Changing a minibinder against a possible endoribonuclease

The target is a possible endoribonuclease from Actinomycetes.

Target sequence: MIKRWNPSGVAAPAGRYSHLASVPADHGVVFLSGQIGAREDGSLAGPDAEAQTRQAFTNIAVLLDSLGAGPRSVVKLFTLVAGTEHLDGFRSALREVFDDWYPDGDWPAQSLAVVAALATPELAVEVEAVAAVPR

Starting minibinder: GKRVEVRALPANPGSLVDIYRFRDEDGETYYVVEQNGRFSVRDDDFMPLAVNLTLEEAAEIVAELGDWDDVEELLREAVEEARR

Folding the sequences together gives this model.
Amino acid sequence: MIKRWNPSGVAAPAGRYSHLASVPADHGVVFLSGQIGAREDGSLAGPDAEAQTRQAFTNIAVLLDSLGAGPRSVVKLFTLVAGTEHLDGFRSALREVFDDWYPDGDWPAQSLAVVAALATPELAVEVEAVAAVPR
Amino acid sequence: GKRVEVRALPANPGSLVDIYRFRDEDGETYYVVEQNGRFSVRDDDFMPLAVNLTLEEAAEIVAELGDWDDVEELLREAVEEARR
């Protein structure tokens, strides 16, 4: 049982995340490479962050499925957004994904940074996940 | 009017933050968070809109933001239920 919780002593989260997430002793840690909004054939799902974020999370779901795991196995997310103009589109997609993935508000730990650019100018978002998978 | 409902989200052991989601039939969403007897209001991204509030202040803000009736009654009932 992967645990996510918010202890006292710090401000309540300012976003859809938990302050803490733990990996149980009977689980192994799996690092997923950062996912961009690329479809299986390499094409981008769209020019905007909303489409690219949906695709990035679709890709993460596929990788989790290959482990016999799902969204509940994610303990940490790290997100890079290429420019503040993409924040609204990212957040819109995140709300839709997280309403589906974490309907009880049991969100993984998360960091977000706005960066000047990703690997190419067309990339708006990149999402890295860490999962806990039963041994 | 639109019907709004409140849901107290499940609390994990060790969490000292209580979360109450208000959502209407069109999906418009605001959260009320209780921590240490104080309340805050958050938007659908869970970003703070107002902090360090009483229950009544938080309900008033949510009612105005959502243009919803009965928010204070709904919040008070949800808080009482969660404390049972």

Every structure and outcome below reflects how a computer model sees the interface, and none is a laboratory measurement.

1. The first swap is Ile19Arg, on the binder's second strand, where isoleucine makes no lasting contact with the target. The predicted effect is positive. Arginine hydrogen bonds to the backbone of target Gly105, probably because it has both the reach and the polar tip that isoleucine lacks. This mutant becomes the template, the best design so far, on which new swaps are made and judged.

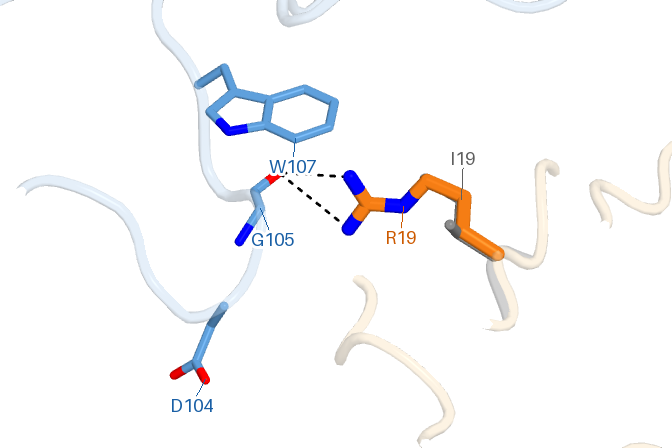
Ile19Arg beside target Asp104, Gly105 and Trp107, with the old side chain gray, the new one orange and target residues blue. Only one of the repeated predictions is pictured each time, with dashes for its possible hydrogen bonds; some don't hold up in repeat predictions, and the text doesn't count them.

2. Leu16Ala shortens a binder loop residue that touched target Asn6 and Ser8 in the starting design but has no steady partner in the template. This is expected to help greatly. Alanine forms a backbone-to-backbone hydrogen bond with target Asn6 and rests against Ser8, suggesting that a small side chain lets the loop settle closer. The template now carries Ile19Arg/Leu16Ala.

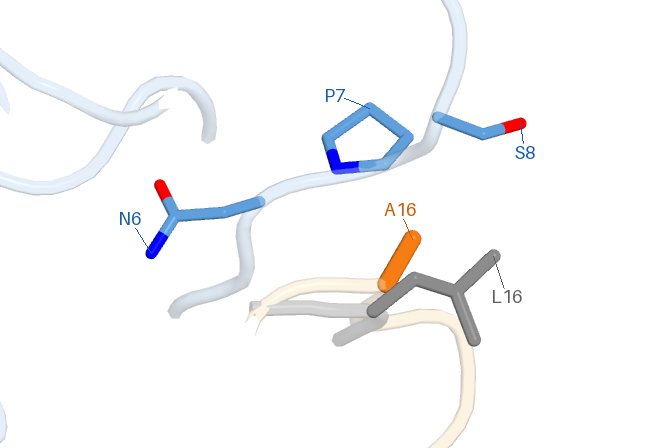
Leu16Ala, shown with target Asn6, Pro7 and Ser8.

3. Next door, Ser15His replaces a serine that hydrogen bonds to the backbone of target Asn6. The predicted effect is strongly negative. Histidine keeps that bond and adds packing against target Trp5 and Asn6, so the contacts do not explain the loss. The ring may simply be awkward for this loop to accommodate.

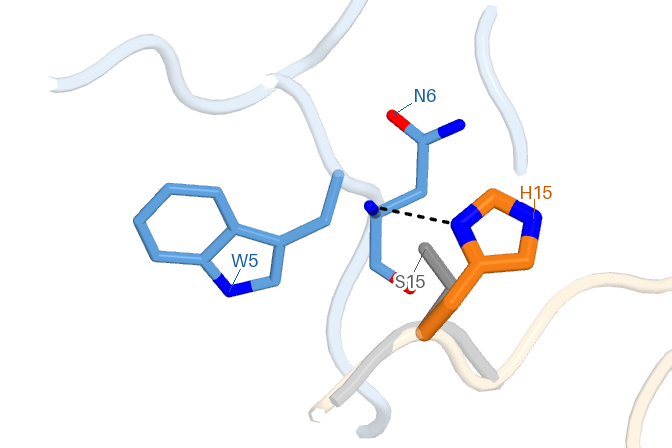
Ser15His alongside target Trp5 and Asn6.

4. On the binder's third strand, Gln35Phe removes an amide that hydrogen bonds to the target backbone at Val10 and Ala12. The swap is expected to hurt. Phenylalanine lies against target Ser8, Val10, Ala11 and Ala12, but its ring cannot replace those bonds. Packing alone seems a poor trade for a polar group that satisfies the backbone.

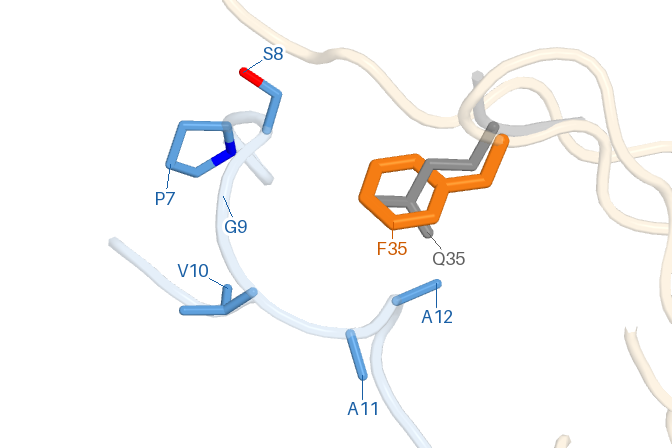
Gln35Phe and the target stretch from Pro7 to Ala12.

5. Arg21Trp changes a second-strand arginine that donates a hydrogen bond to the backbone of target Pro103. Its predicted effect is negative. Tryptophan finds no stable partner, and the salt bridges from binder Arg7 to target Asp104 and binder Arg23 to target Asp99 disappear. Arg21 may therefore help hold its neighbors against this acidic part of the target.

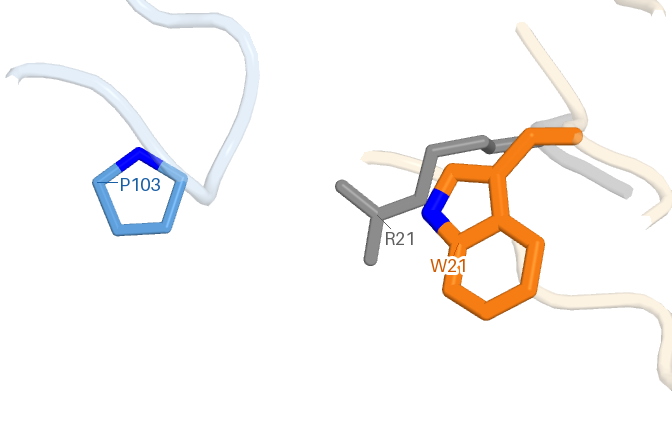
Arg21Trp, with target Pro103 drawn.

6. Asp45Glu lengthens an acidic residue in a binder loop. The aspartate nestles against target Arg91 and Arg95, forms a salt bridge with the latter, and pairs its backbone with that of target Arg16. The extra length is expected to hurt. Glutamate keeps the salt bridge but loses the backbone bond and the packing against Arg95, while binder Asp44 loses its bridge to target Arg16. With charge unchanged, geometry is the likely cause.

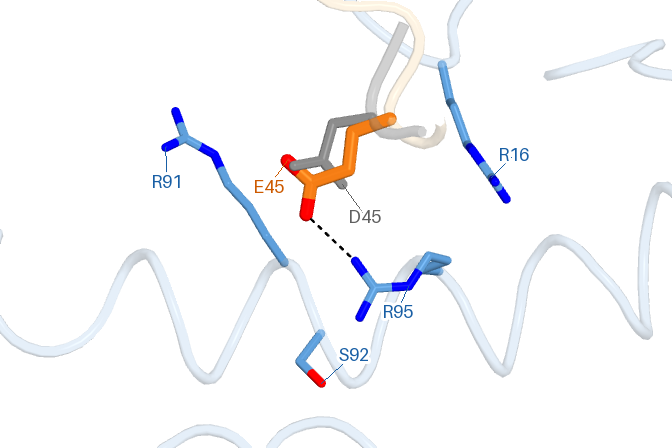
Asp45Glu among target Arg16, Arg91, Ser92 and Arg95.

7. Arg21Ile puts a branched hydrocarbon in place of the arginine that reaches the backbone of target Pro103. This mutant's predicted effect is sharply negative. The binder can no longer be placed reliably on the target, so there are no new contacts to interpret. Losing the long, charged hydrogen bond donor is a plausible cause.

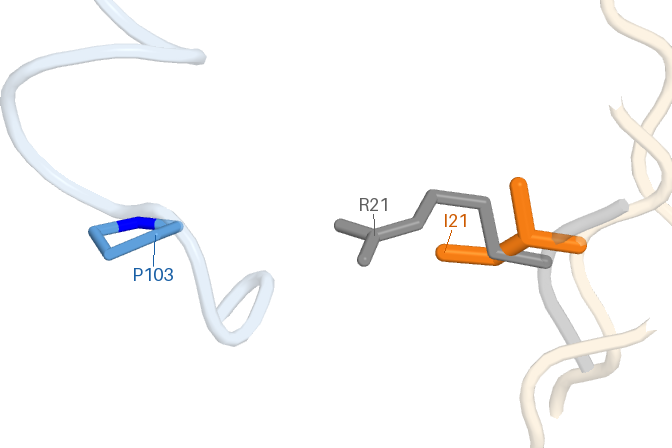
Arg21Ile in a view that includes target Pro103.

8. Tyr31Leu alters a third-strand residue that only grazes target Arg16 and Trp107. The change is expected to hurt. Leucine makes no steady contact, and the hydrogen bonds from binder Arg21 to target Pro103 and binder Asp45 to target Arg16 are lost, although Asp45 gains a salt bridge to Arg16. Tyrosine may support the surrounding interface more than its light contacts suggest.

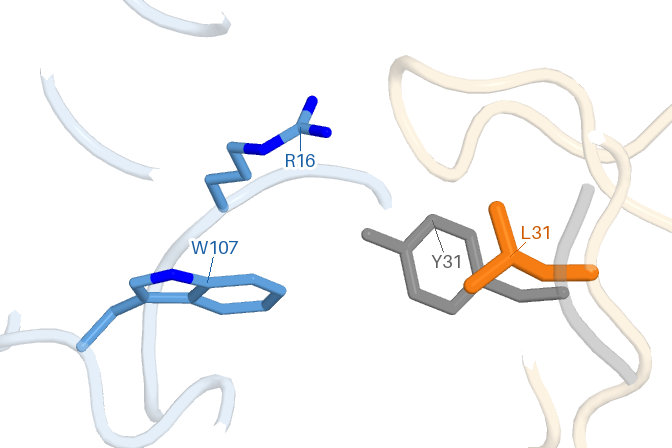
Tyr31Leu near target Arg16 and Trp107.

9. Met47Phe brings a ring to a binder loop position where methionine brushes target Ala14 and Gly15. The predicted effect is neutral, and the template keeps methionine. Phenylalanine packs against both residues and target Arg91. The added contact brings no evident gain, perhaps because this position contributes little to the interface.

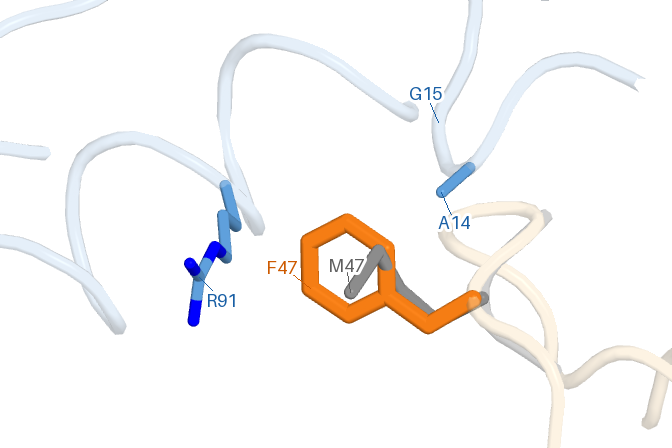
Met47Phe with target Ala14, Gly15 and Arg91.

10. Phe46Tyr adds a hydroxyl to a loop residue that sits against target Pro13, Gly15, Arg16 and Trp107 and shares a backbone hydrogen bond with Gly15. The addition is expected to hurt. Tyrosine retains the Gly15 and Trp107 contacts but gives up the others, and binder Asp45 loses its backbone bond to target Arg16. The site may have too little room for the longer side chain.

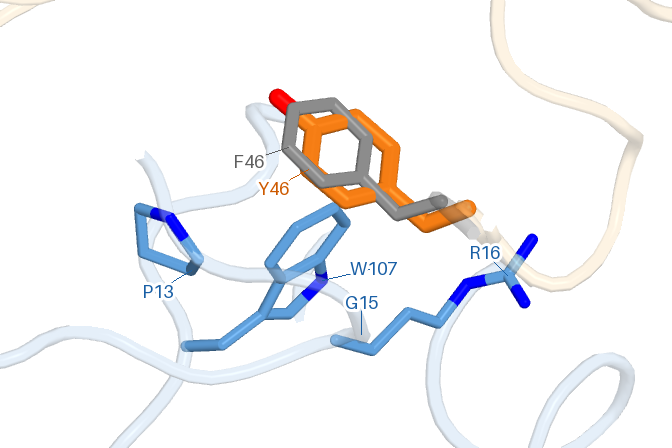
Phe46Tyr amid target Pro13, Gly15, Arg16 and Trp107.

11. Arg21Phe exchanges the second-strand arginine, hydrogen bonded to target Pro103, for a plain aromatic ring. Here the predicted effect is negative. Like tryptophan, phenylalanine makes no lasting contact, and the binder's salt bridges to target Asp99 and Asp104 vanish. All three replacements point to a need for arginine's reach and polar tip.

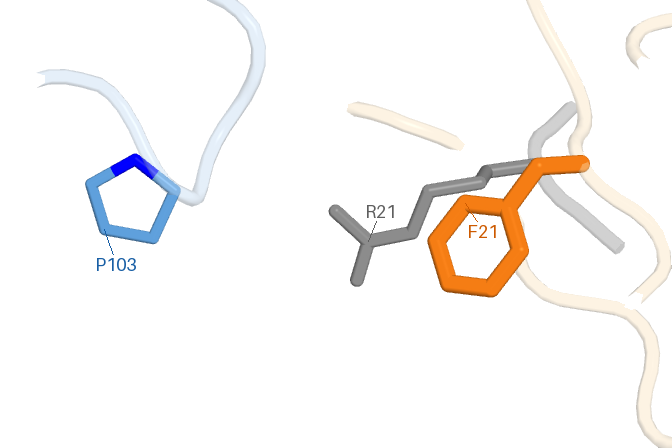
Arg21Phe, pictured with target Pro103.

12. Ala16Ile enlarges the loop alanine that touches target Ser8 and pairs with the backbone of target Asn6. It is expected to hurt badly. Isoleucine preserves both contacts and adds target Pro7, while binder Arg21 loses its bond to target Pro103. The local contacts hardly explain so large a drop, but with leucine also trailing alanine, bulk seems unwelcome here.

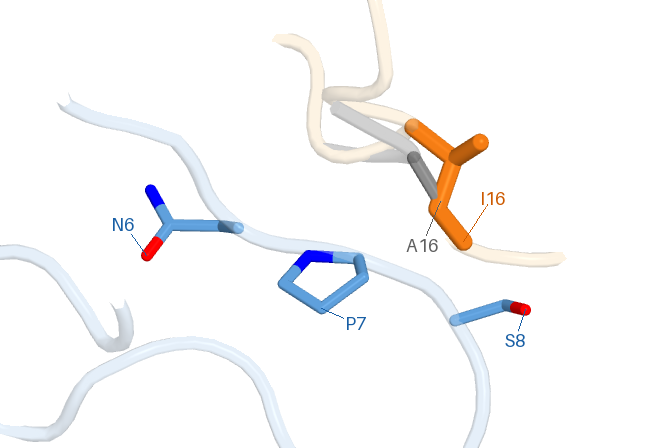
Ala16Ile beside target Asn6, Pro7 and Ser8.

13. With Arg19His, a shorter polar side chain replaces the arginine that bonds to the backbone of target Gly105. The predicted effect is large and negative. Histidine loses that bond and only skims target Asn6. Contacts also drop out elsewhere, including binder Asn12 with target Lys3 and binder Phe46 with target Pro13. Histidine probably cannot span the gap, and may disturb how the binder sits.

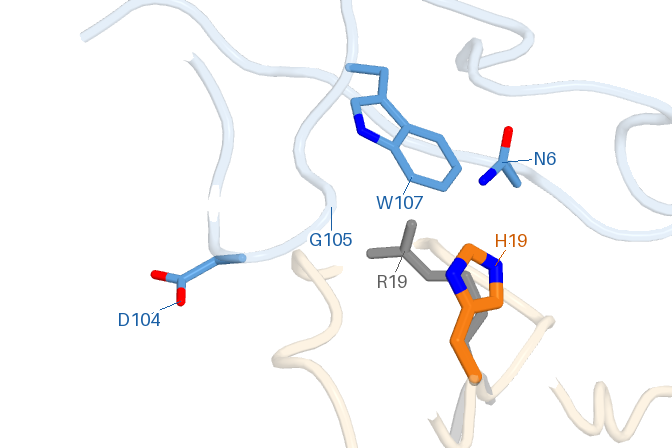
Arg19His with target Asn6, Asp104, Gly105 and Trp107.

14. Gly14Phe places a large side chain on a binder loop glycine that lightly touches target Trp5, Asn6 and Pro7. This swap is expected to hurt a great deal. The ring meets target Lys3 and Trp5, but binder Asn12 and Pro13 lose their contacts with Lys3, and binder Arg7 loses its salt bridge to target Asp104. Glycine likely permits a loop shape that phenylalanine distorts.

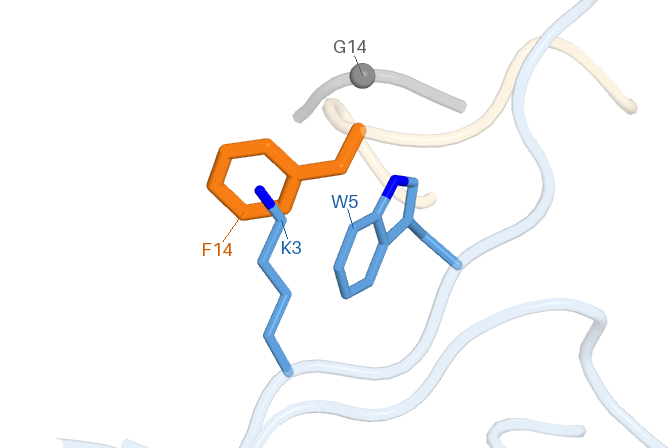
Gly14Phe next to target Lys3 and Trp5.

15. Arg19Val trades the arginine that reaches target Gly105 for a short residue well suited to strands. The predicted effect comes out negative. Valine has no persistent contact with the target, and the rest of the interface is unchanged. That makes the missing hydrogen bond the simplest explanation.

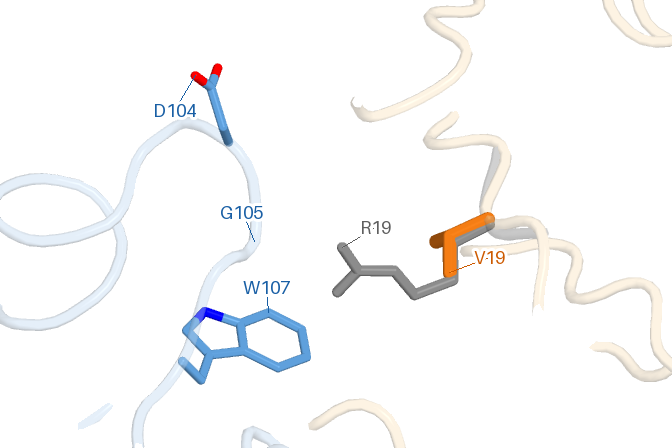
Arg19Val, shown with target Asp104, Gly105 and Trp107.

16. Gln35Tyr replaces the third-strand glutamine that bonds to the backbone of target Val10 and Ala12. It is expected to make little difference, so glutamine stays. Tyrosine covers the same target residues as phenylalanine did, but also hydrogen bonds to the backbone of target Gly9 and Val10. Since the rings differ only by a hydroxyl, hydrogen bonding appears to be what this position needs.

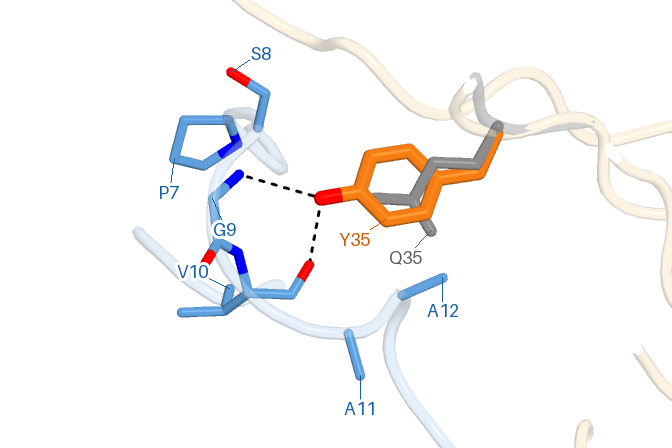
Gln35Tyr along target residues Pro7 through Ala12.

17. Pro13Glu changes a binder loop proline whose backbone hydrogen bonds to target Lys3. The predicted effect is negligible, and the template is unchanged. Glutamate keeps the same bond and forms no salt bridge with the lysine. A contact made through the main chain presumably depends little on which of these side chains is attached.

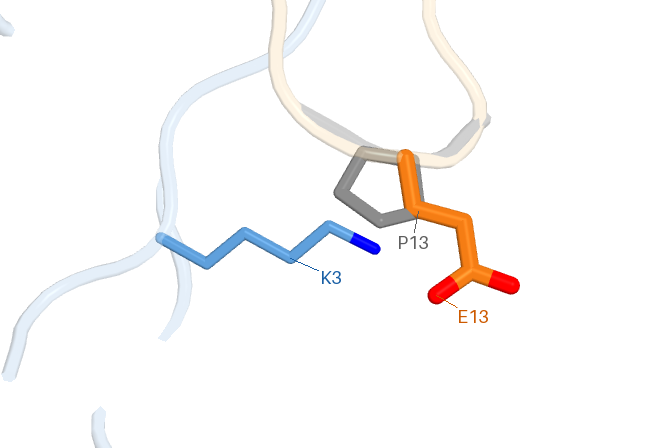
Pro13Glu together with target Lys3.

18. Phe46Asn substitutes a small amide for the ring lying against target Pro13, Gly15, Arg16 and Trp107. This is expected neither to help nor to hurt, and phenylalanine is kept. Asparagine preserves the backbone pairing with Gly15, still touches Gly15 and Trp107, and adds hydrogen bonds to the target backbone at Pro13 and Gly15. These polar contacts may make up for the lost ring packing.

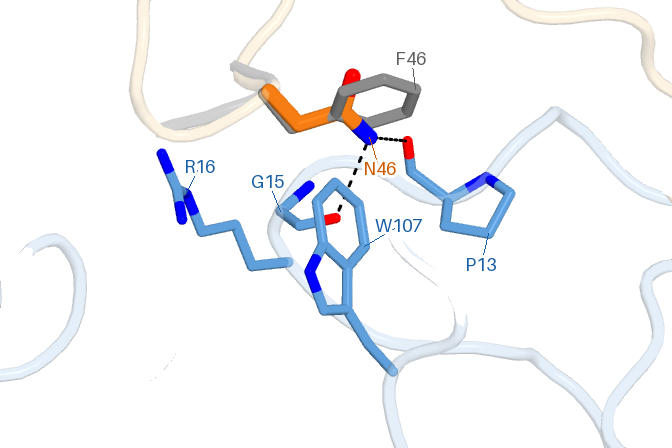
Phe46Asn among target Pro13, Gly15, Arg16 and Trp107.

19. Arg19Pro puts proline into the binder's second strand, in place of the arginine bonded to target Gly105. The swap is expected to hurt. Proline does not engage the target steadily, and binder Phe46 loses its packing against target Pro13. As with the other residues tried at position 19, insufficient reach is the likely problem.

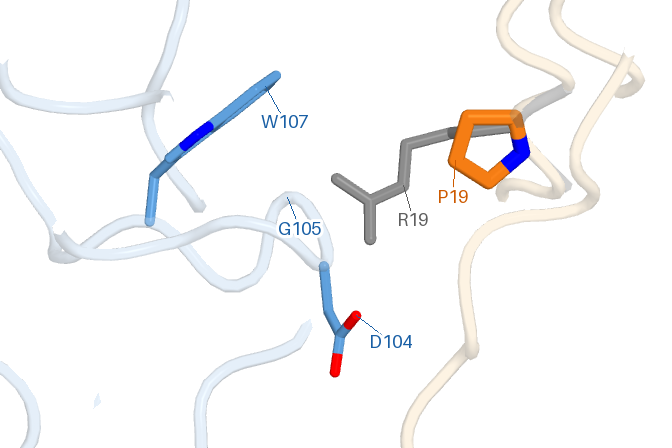
Arg19Pro in a view with target Asp104, Gly105 and Trp107.

The best design overall is Ile19Arg/Leu16Ala, which is predicted to be far better than the start and has a confidently modelled interface.

Final sequence: GKRVEVRALPANPGSAVDRYRFRDEDGETYYVVEQNGRFSVRDDDFMPLAVNLTLEEAAEIVAELGDWDDVEELLREAVEEARR

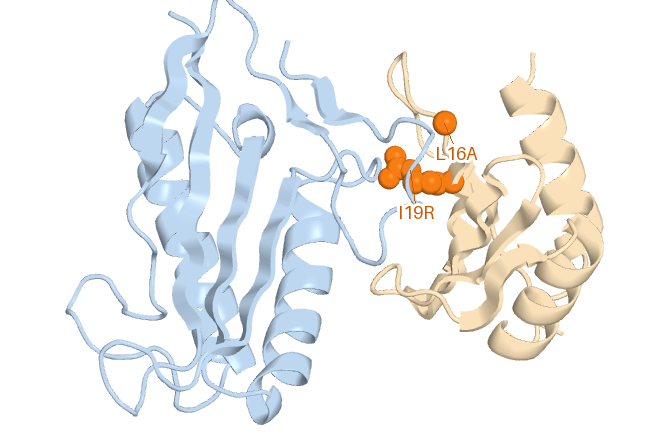
The whole final complex, with the target pale blue, the binder pale orange and the side chains from Ile19Arg/Leu16Ala as orange spheres.

Against this target, the predictions favor a binder that hydrogen bonds to the backbone of its loops. Binder positions 19 and 21 do best with arginine, which reaches target Gly105 and Pro103 respectively. Binder position 35 prefers a side chain that can bond to the backbone around target Val10, whether glutamine or tyrosine. The binder loop that runs past target Asn6 favors small residues: Gly14, Ser15 and Ala16.

Near target Arg16, Arg91 and Arg95, the predictions favor aspartate over glutamate at binder position 45 and tyrosine over leucine at 31. Binder position 46 accepts either phenylalanine's packing or asparagine's hydrogen bonds, and positions 13 and 47 each tolerate the one alternative tried. Binder Arg7, Arg23 and Asp44 supply salt bridges, although no swap tests them directly.

The changes to avoid, by these predictions, are bulk at binder positions 14 to 16, shorter or hydrophobic residues at 19 and 21, a ring with no polar group at 35, and extra length at 45 or 46. Touching more of the target is not enough, since several larger side chains add packing and still fare worse.